# Shaping a minibinder against a Bacillus ArsR family protein

The starting design is an 86-residue minibinder that lays a helix and several strands against a largely helical surface of its target, an ArsR family regulatory protein from Bacillus.

Target: MNDFHIYEEQADLLRYIAHPVRLQLLQELIRRGGCNVTELCHILKTPQSTTSQHLAKLKSARIVRSINQGTVKTYQVCHEQIHPIINILMNAK

Starting design: MAARRREIDPSGTLRIVIDLVEDRPEASPEEAPLYVILLDLAAQALGRLLKGRAIGGYEVESARAEPDPENPDAAVVIMRLRPRKQ

The predicted pose of the binder on its target:
């Protein structure tokens, strides 16, 4: 059983991304290589408090990280499996 | 609370129970089927990404998700694994 914990962790990771708003956030973060909250709010037309809550959840799951670039905090995807999963999801027709 | 069952039955199936109602106070019962659909699509994408990769002497054949028949707030991710020789 212990040898399968990586598959279990990856499966558990899916619950964080199986959310319409979080999928949109991840897609934009991947497309732009990173975004700040203001950009994400404009693109997704979502309130800043809601956007920040979803980013915090993704950060707690280690799916995204925040990076300070001068006076601006930029979020980017940091989990190796997320980029390929999102690409497959967004290109599956 | 996230309830997970980790079983490999004789057919080589790994079943993982995922709680879908995590910190989503705005979520309604009518939204649960959407989350299961999204989870199933994400699981299939993960399965395609992992296909043929070996961990612990097994290869991933596929991954899917379906509703948990015992808990409407949960889904089951089903990964089919095959023993790998060498």
């Amino acid at each position: 059983m212990n040898d399968f914990h990586i598959y279990e962790e990856q499966a558990d990771l899916l619950r964080y991304i199986a959310h319409p708003v979080r999928l949109q956030l991840l897609q934009e973060l991947i497309r732009r290589g990173g975004c700040n909250v203001t950009e994400l709010c404009h693109i997704l037309k979502t309130p800043q408090s809601t956007t920040s809550q979803h980013l915090a959840k993704l950060k707690s799951a280690r799916i995204v990280r925040s990076i300070n670039q001068g006076t601006v905090k930029t979020y980017q995807v940091c989990h190796e499996q997320i980029h390929p999963i999102i690409n497959i999801l967004m290109n599956a027709k | 609370m996230a309830a997970r069952r980790r079983e490999i039955d004789p057919s080589g199936t790994l079943r993982i129970v995922i709680d879908l109602v995590e910190d989503r106070p705005e979520a309604s019962p009518e939204e649960a089927p959407l989350y299961v659909i999204l989870l199933d699509l994400a699981a299939q994408a993960l399965g395609r990404l992992l296909k043929g990769r070996a961990i612990g002497g097994y290869e991933v054949e596929s991954a899917r998700a379906e509703p948990d028949p015992e808990n409407p707030d949960a889904a089951v991710v089903i990964m089919r694994l095959r023993p790998r020789k060498q």

The binder's strands cover target F4, Y7 and A11, while its helix runs from target H19 and P20 past L14 to a hydrophobic patch around I88. Binder loops add salt bridges to target E8 and K57. Every structure and outcome here is a computed prediction, not a laboratory measurement.

Each round mutates the best design so far, and mutations carry forward only where stated.

## Round 1: I55->M + E61->L

On the binder's strands, I55 touches target I6 and Y7, while E61 has no lasting contact. The pair is predicted to be beneficial and is kept. M55 retains both neighbors and adds a backbone hydrogen bond to target Y7. That bond may explain the gain, but neither mutation is tested alone.

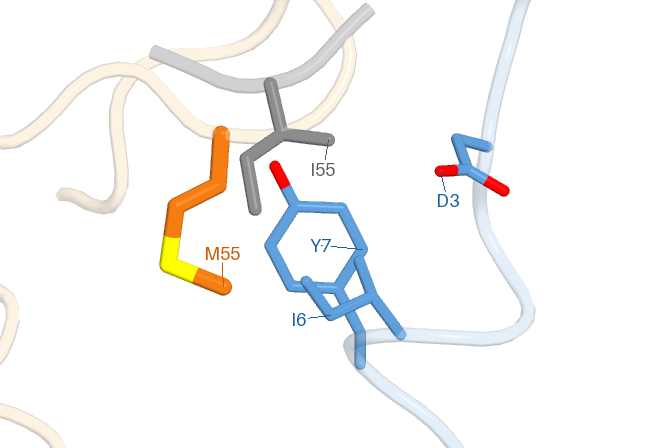
I55->M beside target I6 and Y7, with the old side chain gray, the new one orange and target residues blue. Each close-up shows one of several predicted models, with close polar atoms joined by dashes; the text goes by what most predictions agree on, which may be fewer bonds.

## Round 2: L49->I

Binder L49, in the helix, rests against target Q81 and P84. The mutation is predicted to be neutral. Isoleucine touches target P84, I85 and I88, apparently trading one patch of packing for an equivalent one.

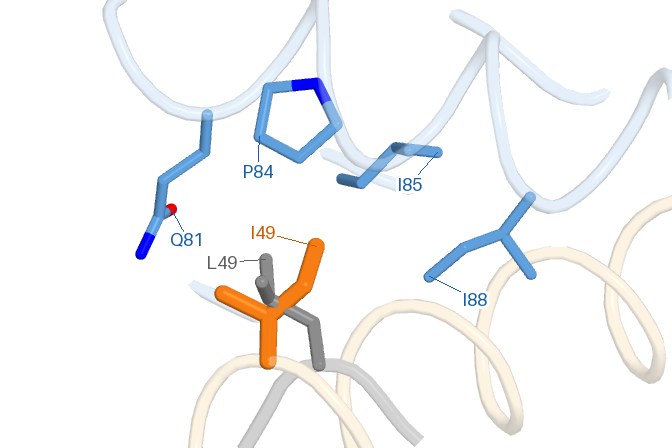
L49->I among target Q81, P84, I85 and I88.

## Round 3: R6->Y + A45->Y + L49->I

Binder loop residue R6 pairs with target E8, A45 meets target I88 and L89, and L49 meets target Q81 and P84. This variant scores below the best design so far. Y6 packs against target F4 and E8 without a salt bridge, Y45 shifts toward target P84 and I85, and I49 touches only target I85. Lost charge pairing or crowding could be responsible.

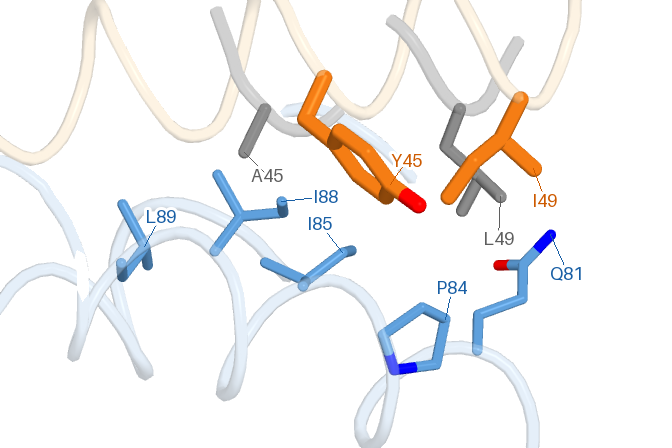
A45->Y + L49->I near target P84, I85, I88 and L89.

## Round 4: R24->L + A45->F

Binder loop residue R24 hydrogen-bonds to the backbone of target R15 and A18; A45 faces target I88 and L89. Predicted binding is much weaker. F45 keeps the same neighbors, but L24 loses steady contact. Leucine's side chain cannot donate hydrogen bonds, a plausible cost, though bulk at 45 may also matter.

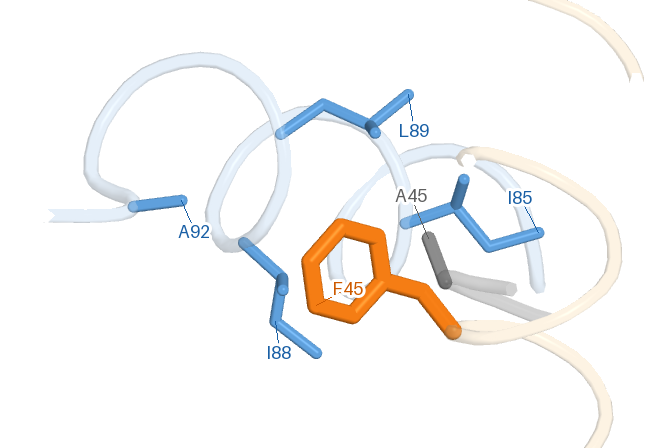
A45->F beside target I85, I88 and L89.

## Round 5: L38->F

In the binder helix, L38 nestles among target A18, H19, P20 and L23. Phenylalanine is predicted to diminish binding. It loses contact with target H19, suggesting that a flat ring fits this site less well than branched leucine.

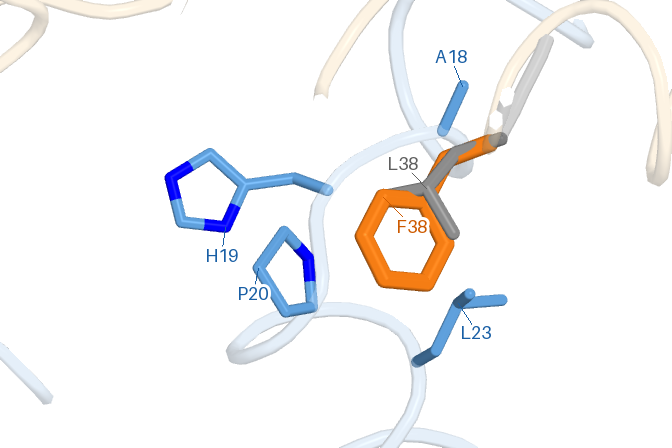
L38->F among target A18, H19, P20 and L23.

## Round 6: D23->Y + E26->S + Y58->I

In a binder loop, D23 forms salt bridges with target R15 and K57, and E26 hydrogen-bonds to target H19. Strand residue Y58 packs against target N2 and F4. The combination is predicted to be deleterious. Y23 contacts target R15 without pairing charges, S26 disengages, and I58 packs against target F4 and Y7. Removing two acids beside a basic surface may account for the decline.

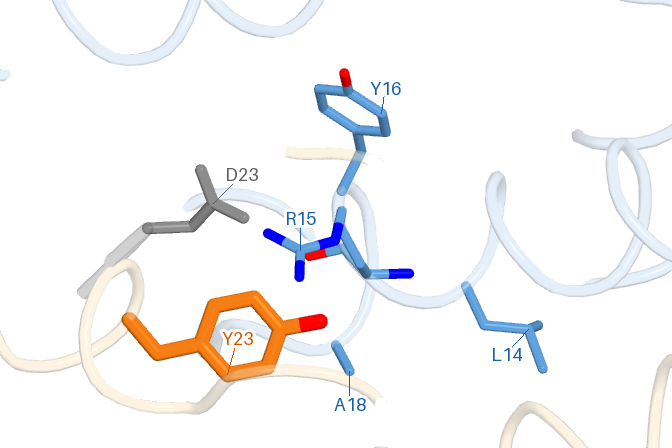
D23->Y near target L14, R15, Y16 and A18.

## Round 7: D23->E + A45->N + R48->H

Binder D23 pairs with target R15 and K57, while helix residues A45 and R48 both touch target I88. The variant scores far below the best design so far. No reliable placement emerges, so contacts cannot explain why; polar asparagine against a hydrophobic patch is one suspect.

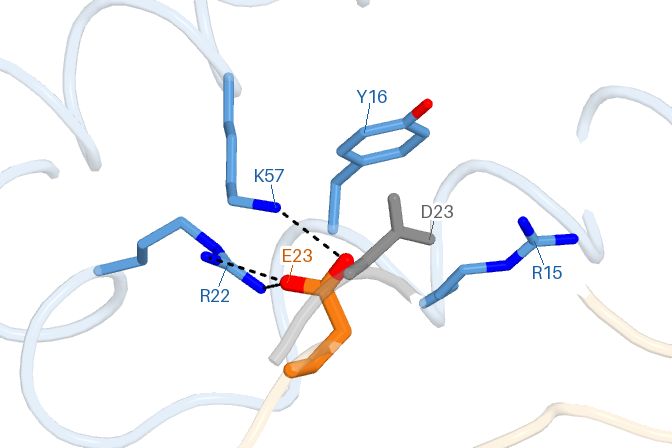
D23->E near target R15, R22 and K57.

## Round 8: E26->K

Binder E26 hydrogen-bonds to target H19. Reversing its charge leaves predicted binding about the same. K26 finds no steady partner, which suggests that the original bond contributes little.

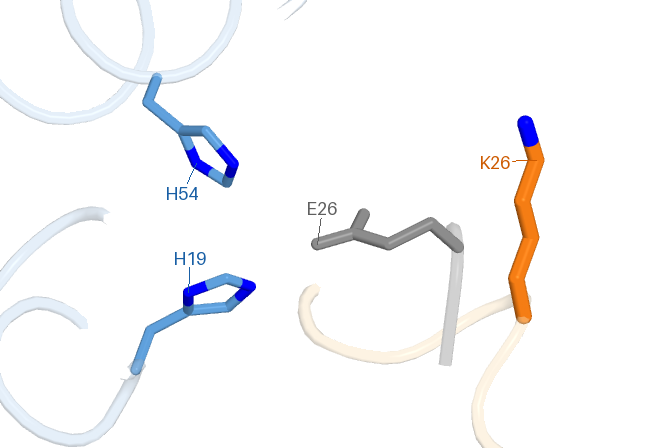
E26->K near target H19 and H54.

## Round 9: A43->D

Binder helix residue A43 only grazes target L14. Aspartate is predicted to be strongly deleterious, and the binder can no longer be placed reliably. Burying a charge beside leucine is probably costly, though disruption of the binder's own fold is also possible.

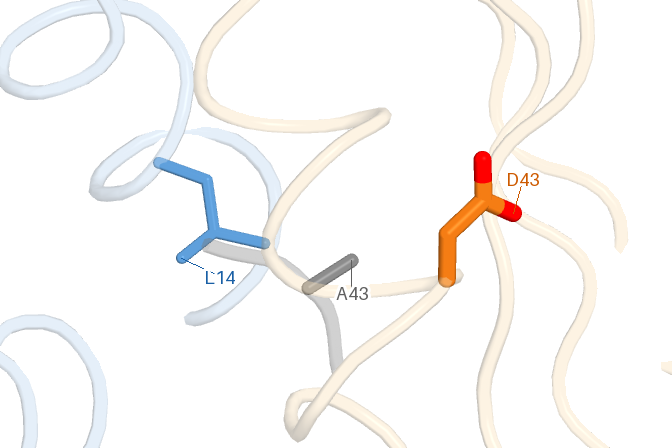
A43->D beside target L14.

## Round 10: A42->R + L46->Y

Along the binder helix, A42 touches target I17, and L46 touches target Q10 and L14. Predicted binding is far weaker, with no dependable model of the complex. This snug, mostly nonpolar stretch probably cannot accommodate one or both of the larger, more polar side chains.

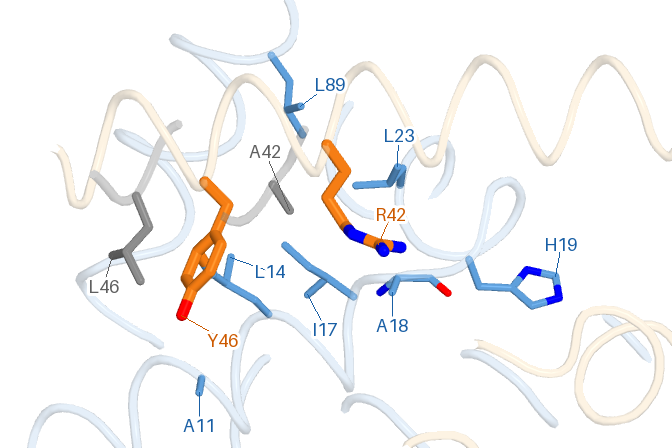
A42->R + L46->Y near target L14, I17 and A18.

## Round 11: A45->S

Binder A45 sits against target I88 and L89. Serine scores level with alanine. It preserves the packing and hydrogen-bonds to the backbone of target L89, perhaps just repaying the cost of stripping water from its hydroxyl.

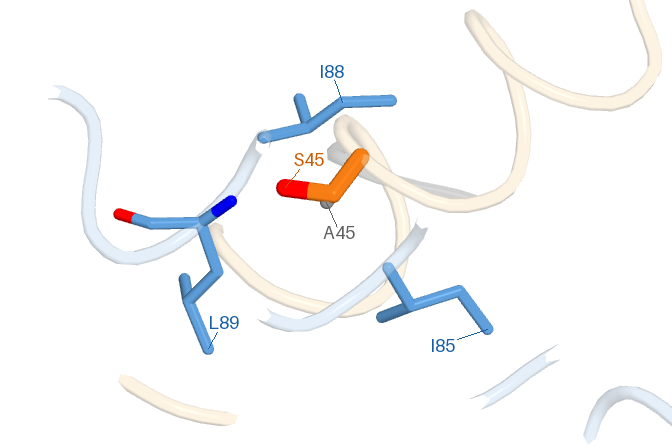
A45->S beside target I85, I88 and L89.

## Round 12: M79->F

Binder strand residue M79 leans on target Y7. The mutation is predicted to boost binding and carries forward. F79 touches the same tyrosine, and binder Y35 gains a hydrogen bond to target H19. A rigid aromatic ring may pack against tyrosine better than flexible methionine does.

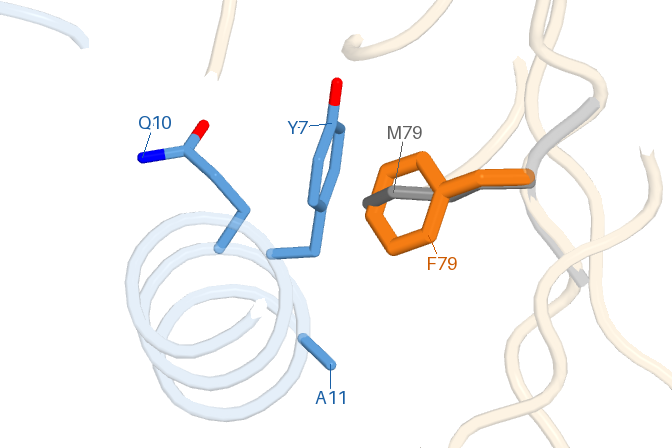
M79->F beside target Y7, Q10 and A11.

## Round 13: L39->M + L46->M + F79->I

Binder helix residue L39 contacts target L14 and A18, L46 contacts target Q10, L14 and I85, and F79 contacts target Y7. Together the mutations are predicted to diminish binding. M39 additionally reaches target R15, M46 loses target I85, and I79 still meets target Y7. All remain hydrophobic, so shape is the likelier problem, possibly including the missing ring.

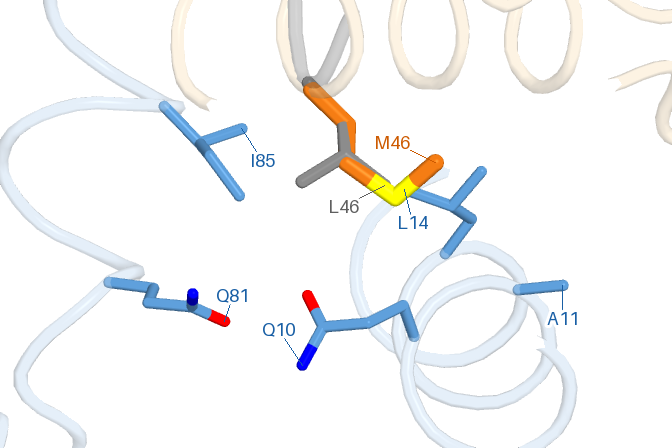
L46->M among target Q10, L14 and I85.

## Round 14: M55->P + F79->I

Binder M55 touches target I6, Y7 and Q10, and F79 also meets that tyrosine. Predicted binding is weaker. Both replacements still contact target Y7, and P55 keeps the backbone hydrogen bond but loses target Q10. Proline may strain the strand, although F79->I is common to this decline and the previous one.

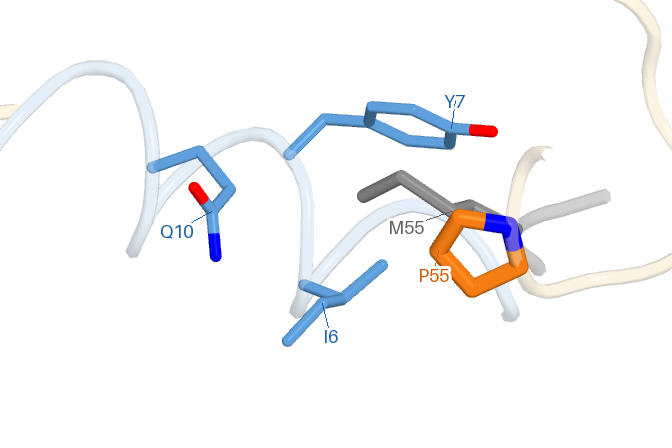
M55->P beside target I6, Y7 and Q10.

## Round 15: E26->L + A45->L + L50->D

Binder E26 bonds to target H19, A45 meets target I88 and L89, and helix residue L50 brushes target Q10 and Q81. The set is predicted to be severely deleterious, leaving no trustworthy contacts to inspect. Since position 26 tolerates lysine, bulk at 45 or charge at 50 seems the likelier cause.

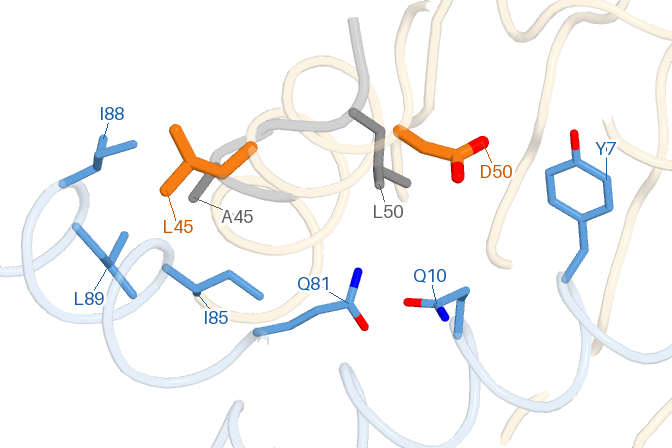
A45->L + L50->D near target Q10, Q81, I88 and L89.

## Round 16: I18->L + Y35->R + A63->I

On the binder's strands, I18 touches target A11 and R15, while A63 has no steady partner. Helix residue Y35 contacts target H19 and P20. The variant scores above the best design so far and replaces it.

L18 keeps the same neighbors, and I63 just reaches target L14. R35 hydrogen-bonds to the backbone of target R15 and A18, where a helix ends and exposed carbonyls suit a positive donor. This may outweigh repulsion from nearby target R22. However, binder E22 also gains a salt bridge to that arginine as binder D23 loses its bridges, and no mutation can be credited alone.

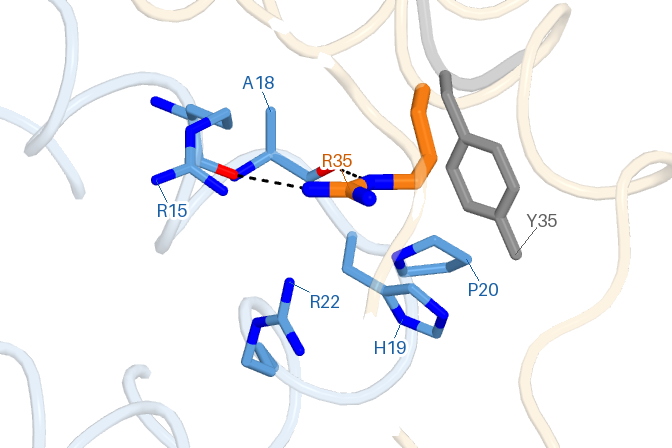
Y35->R among target R15, A18, H19 and R22.

## Round 17: R35->W + L38->I + R48->E

Binder R35 bonds to the target backbone, L38 fills the site around target P20, and R48 touches target I88. These changes weaken predicted binding. W35 and E48 only skim the target, and I38 loses target H19 and L23. Contact thins at all three positions, so any could contribute.

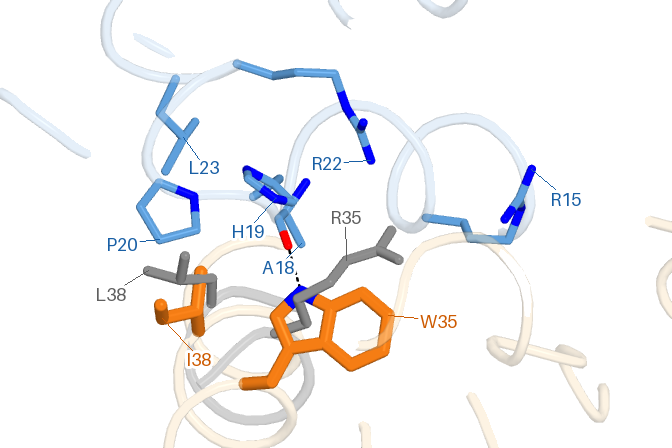
R35->W + L38->I near target A18, H19, P20 and L23.

## Round 18: R48->A + F79->R

Binder R48 lies against target I88, and F79 against target Y7 and Q10. The pair is predicted to diminish binding sharply, and the binder's position becomes uncertain. Burying a charge at 79 is a plausible cause, though shortening residue 48 may add to it.

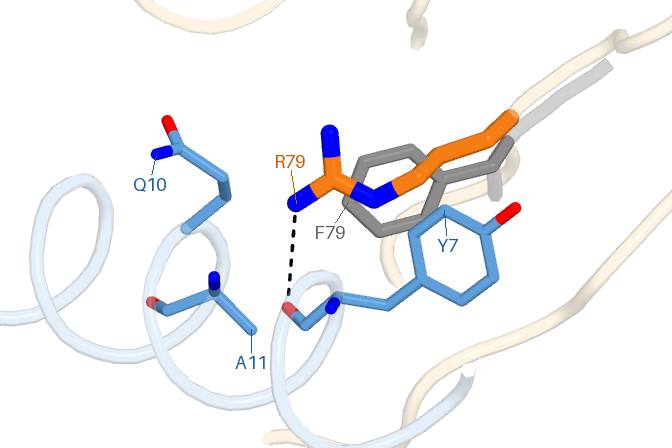
F79->R beside target Y7, Q10 and A11.

## Round 19: R35->Y + F79->M

Both mutations restore starting residues: binder R35 currently bonds to the backbone of target R15 and A18, and F79 touches target Y7 and Q10. The reversion scores below the best design so far. Y35 hydrogen-bonds to target H19 instead, and M79 meets target Y7 and A11. The decline fits the benefit of phenylalanine in round 12, leaving arginine's separate contribution unresolved.

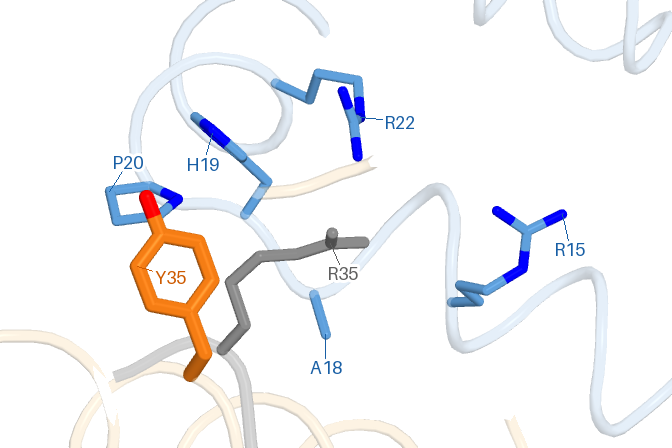
R35->Y among target R15, A18, H19 and P20.

## What this target wants from a binder

The best design overall comes from round 16 and scores far above the start. It carries I18->L + Y35->R + I55->M + E61->L + A63->I + M79->F.

Final design: MAARRREIDPSGTLRIVLDLVEDRPEASPEEAPLRVILLDLAAQALGRLLKGRAMGGYEVLSIRAEPDPENPDAAVVIFRLRPRKQ

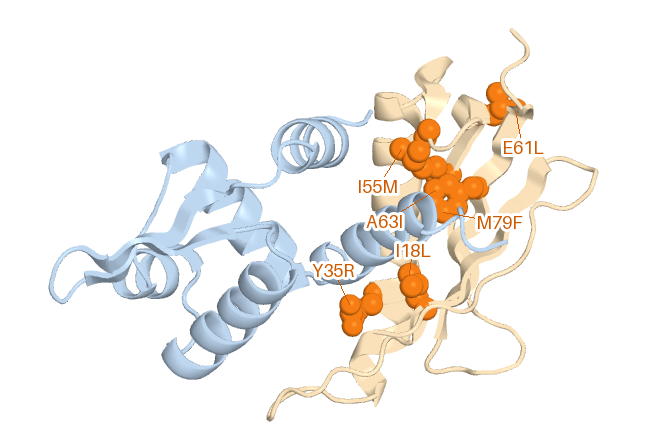
The final complex, with the target pale blue, the binder pale orange and side chains that differ from the start as orange spheres.

The predictions favor hydrophobic strand residues around target Y7, especially phenylalanine at binder position 79, the only gain isolated by a single mutation. Methionine at 55 and arginine at 35, which bonds to the backbone of target R15 and A18, each belong to favorable combinations.

Along the binder helix, the predictions favor leucines at 38, 39 and 46 and small residues at 42, 43 and 45, where they face the target's nonpolar surface. Serine at 45, isoleucine at 49 and lysine at loop position 26 are tolerated without gain.

The clearest things to avoid are aspartate at binder position 43 and phenylalanine at 38. Combined mutations also argue, less directly, against bulk at 42 or 45, charge at 50 or 79, and removing the polar contacts of 23 and 24 without replacing them.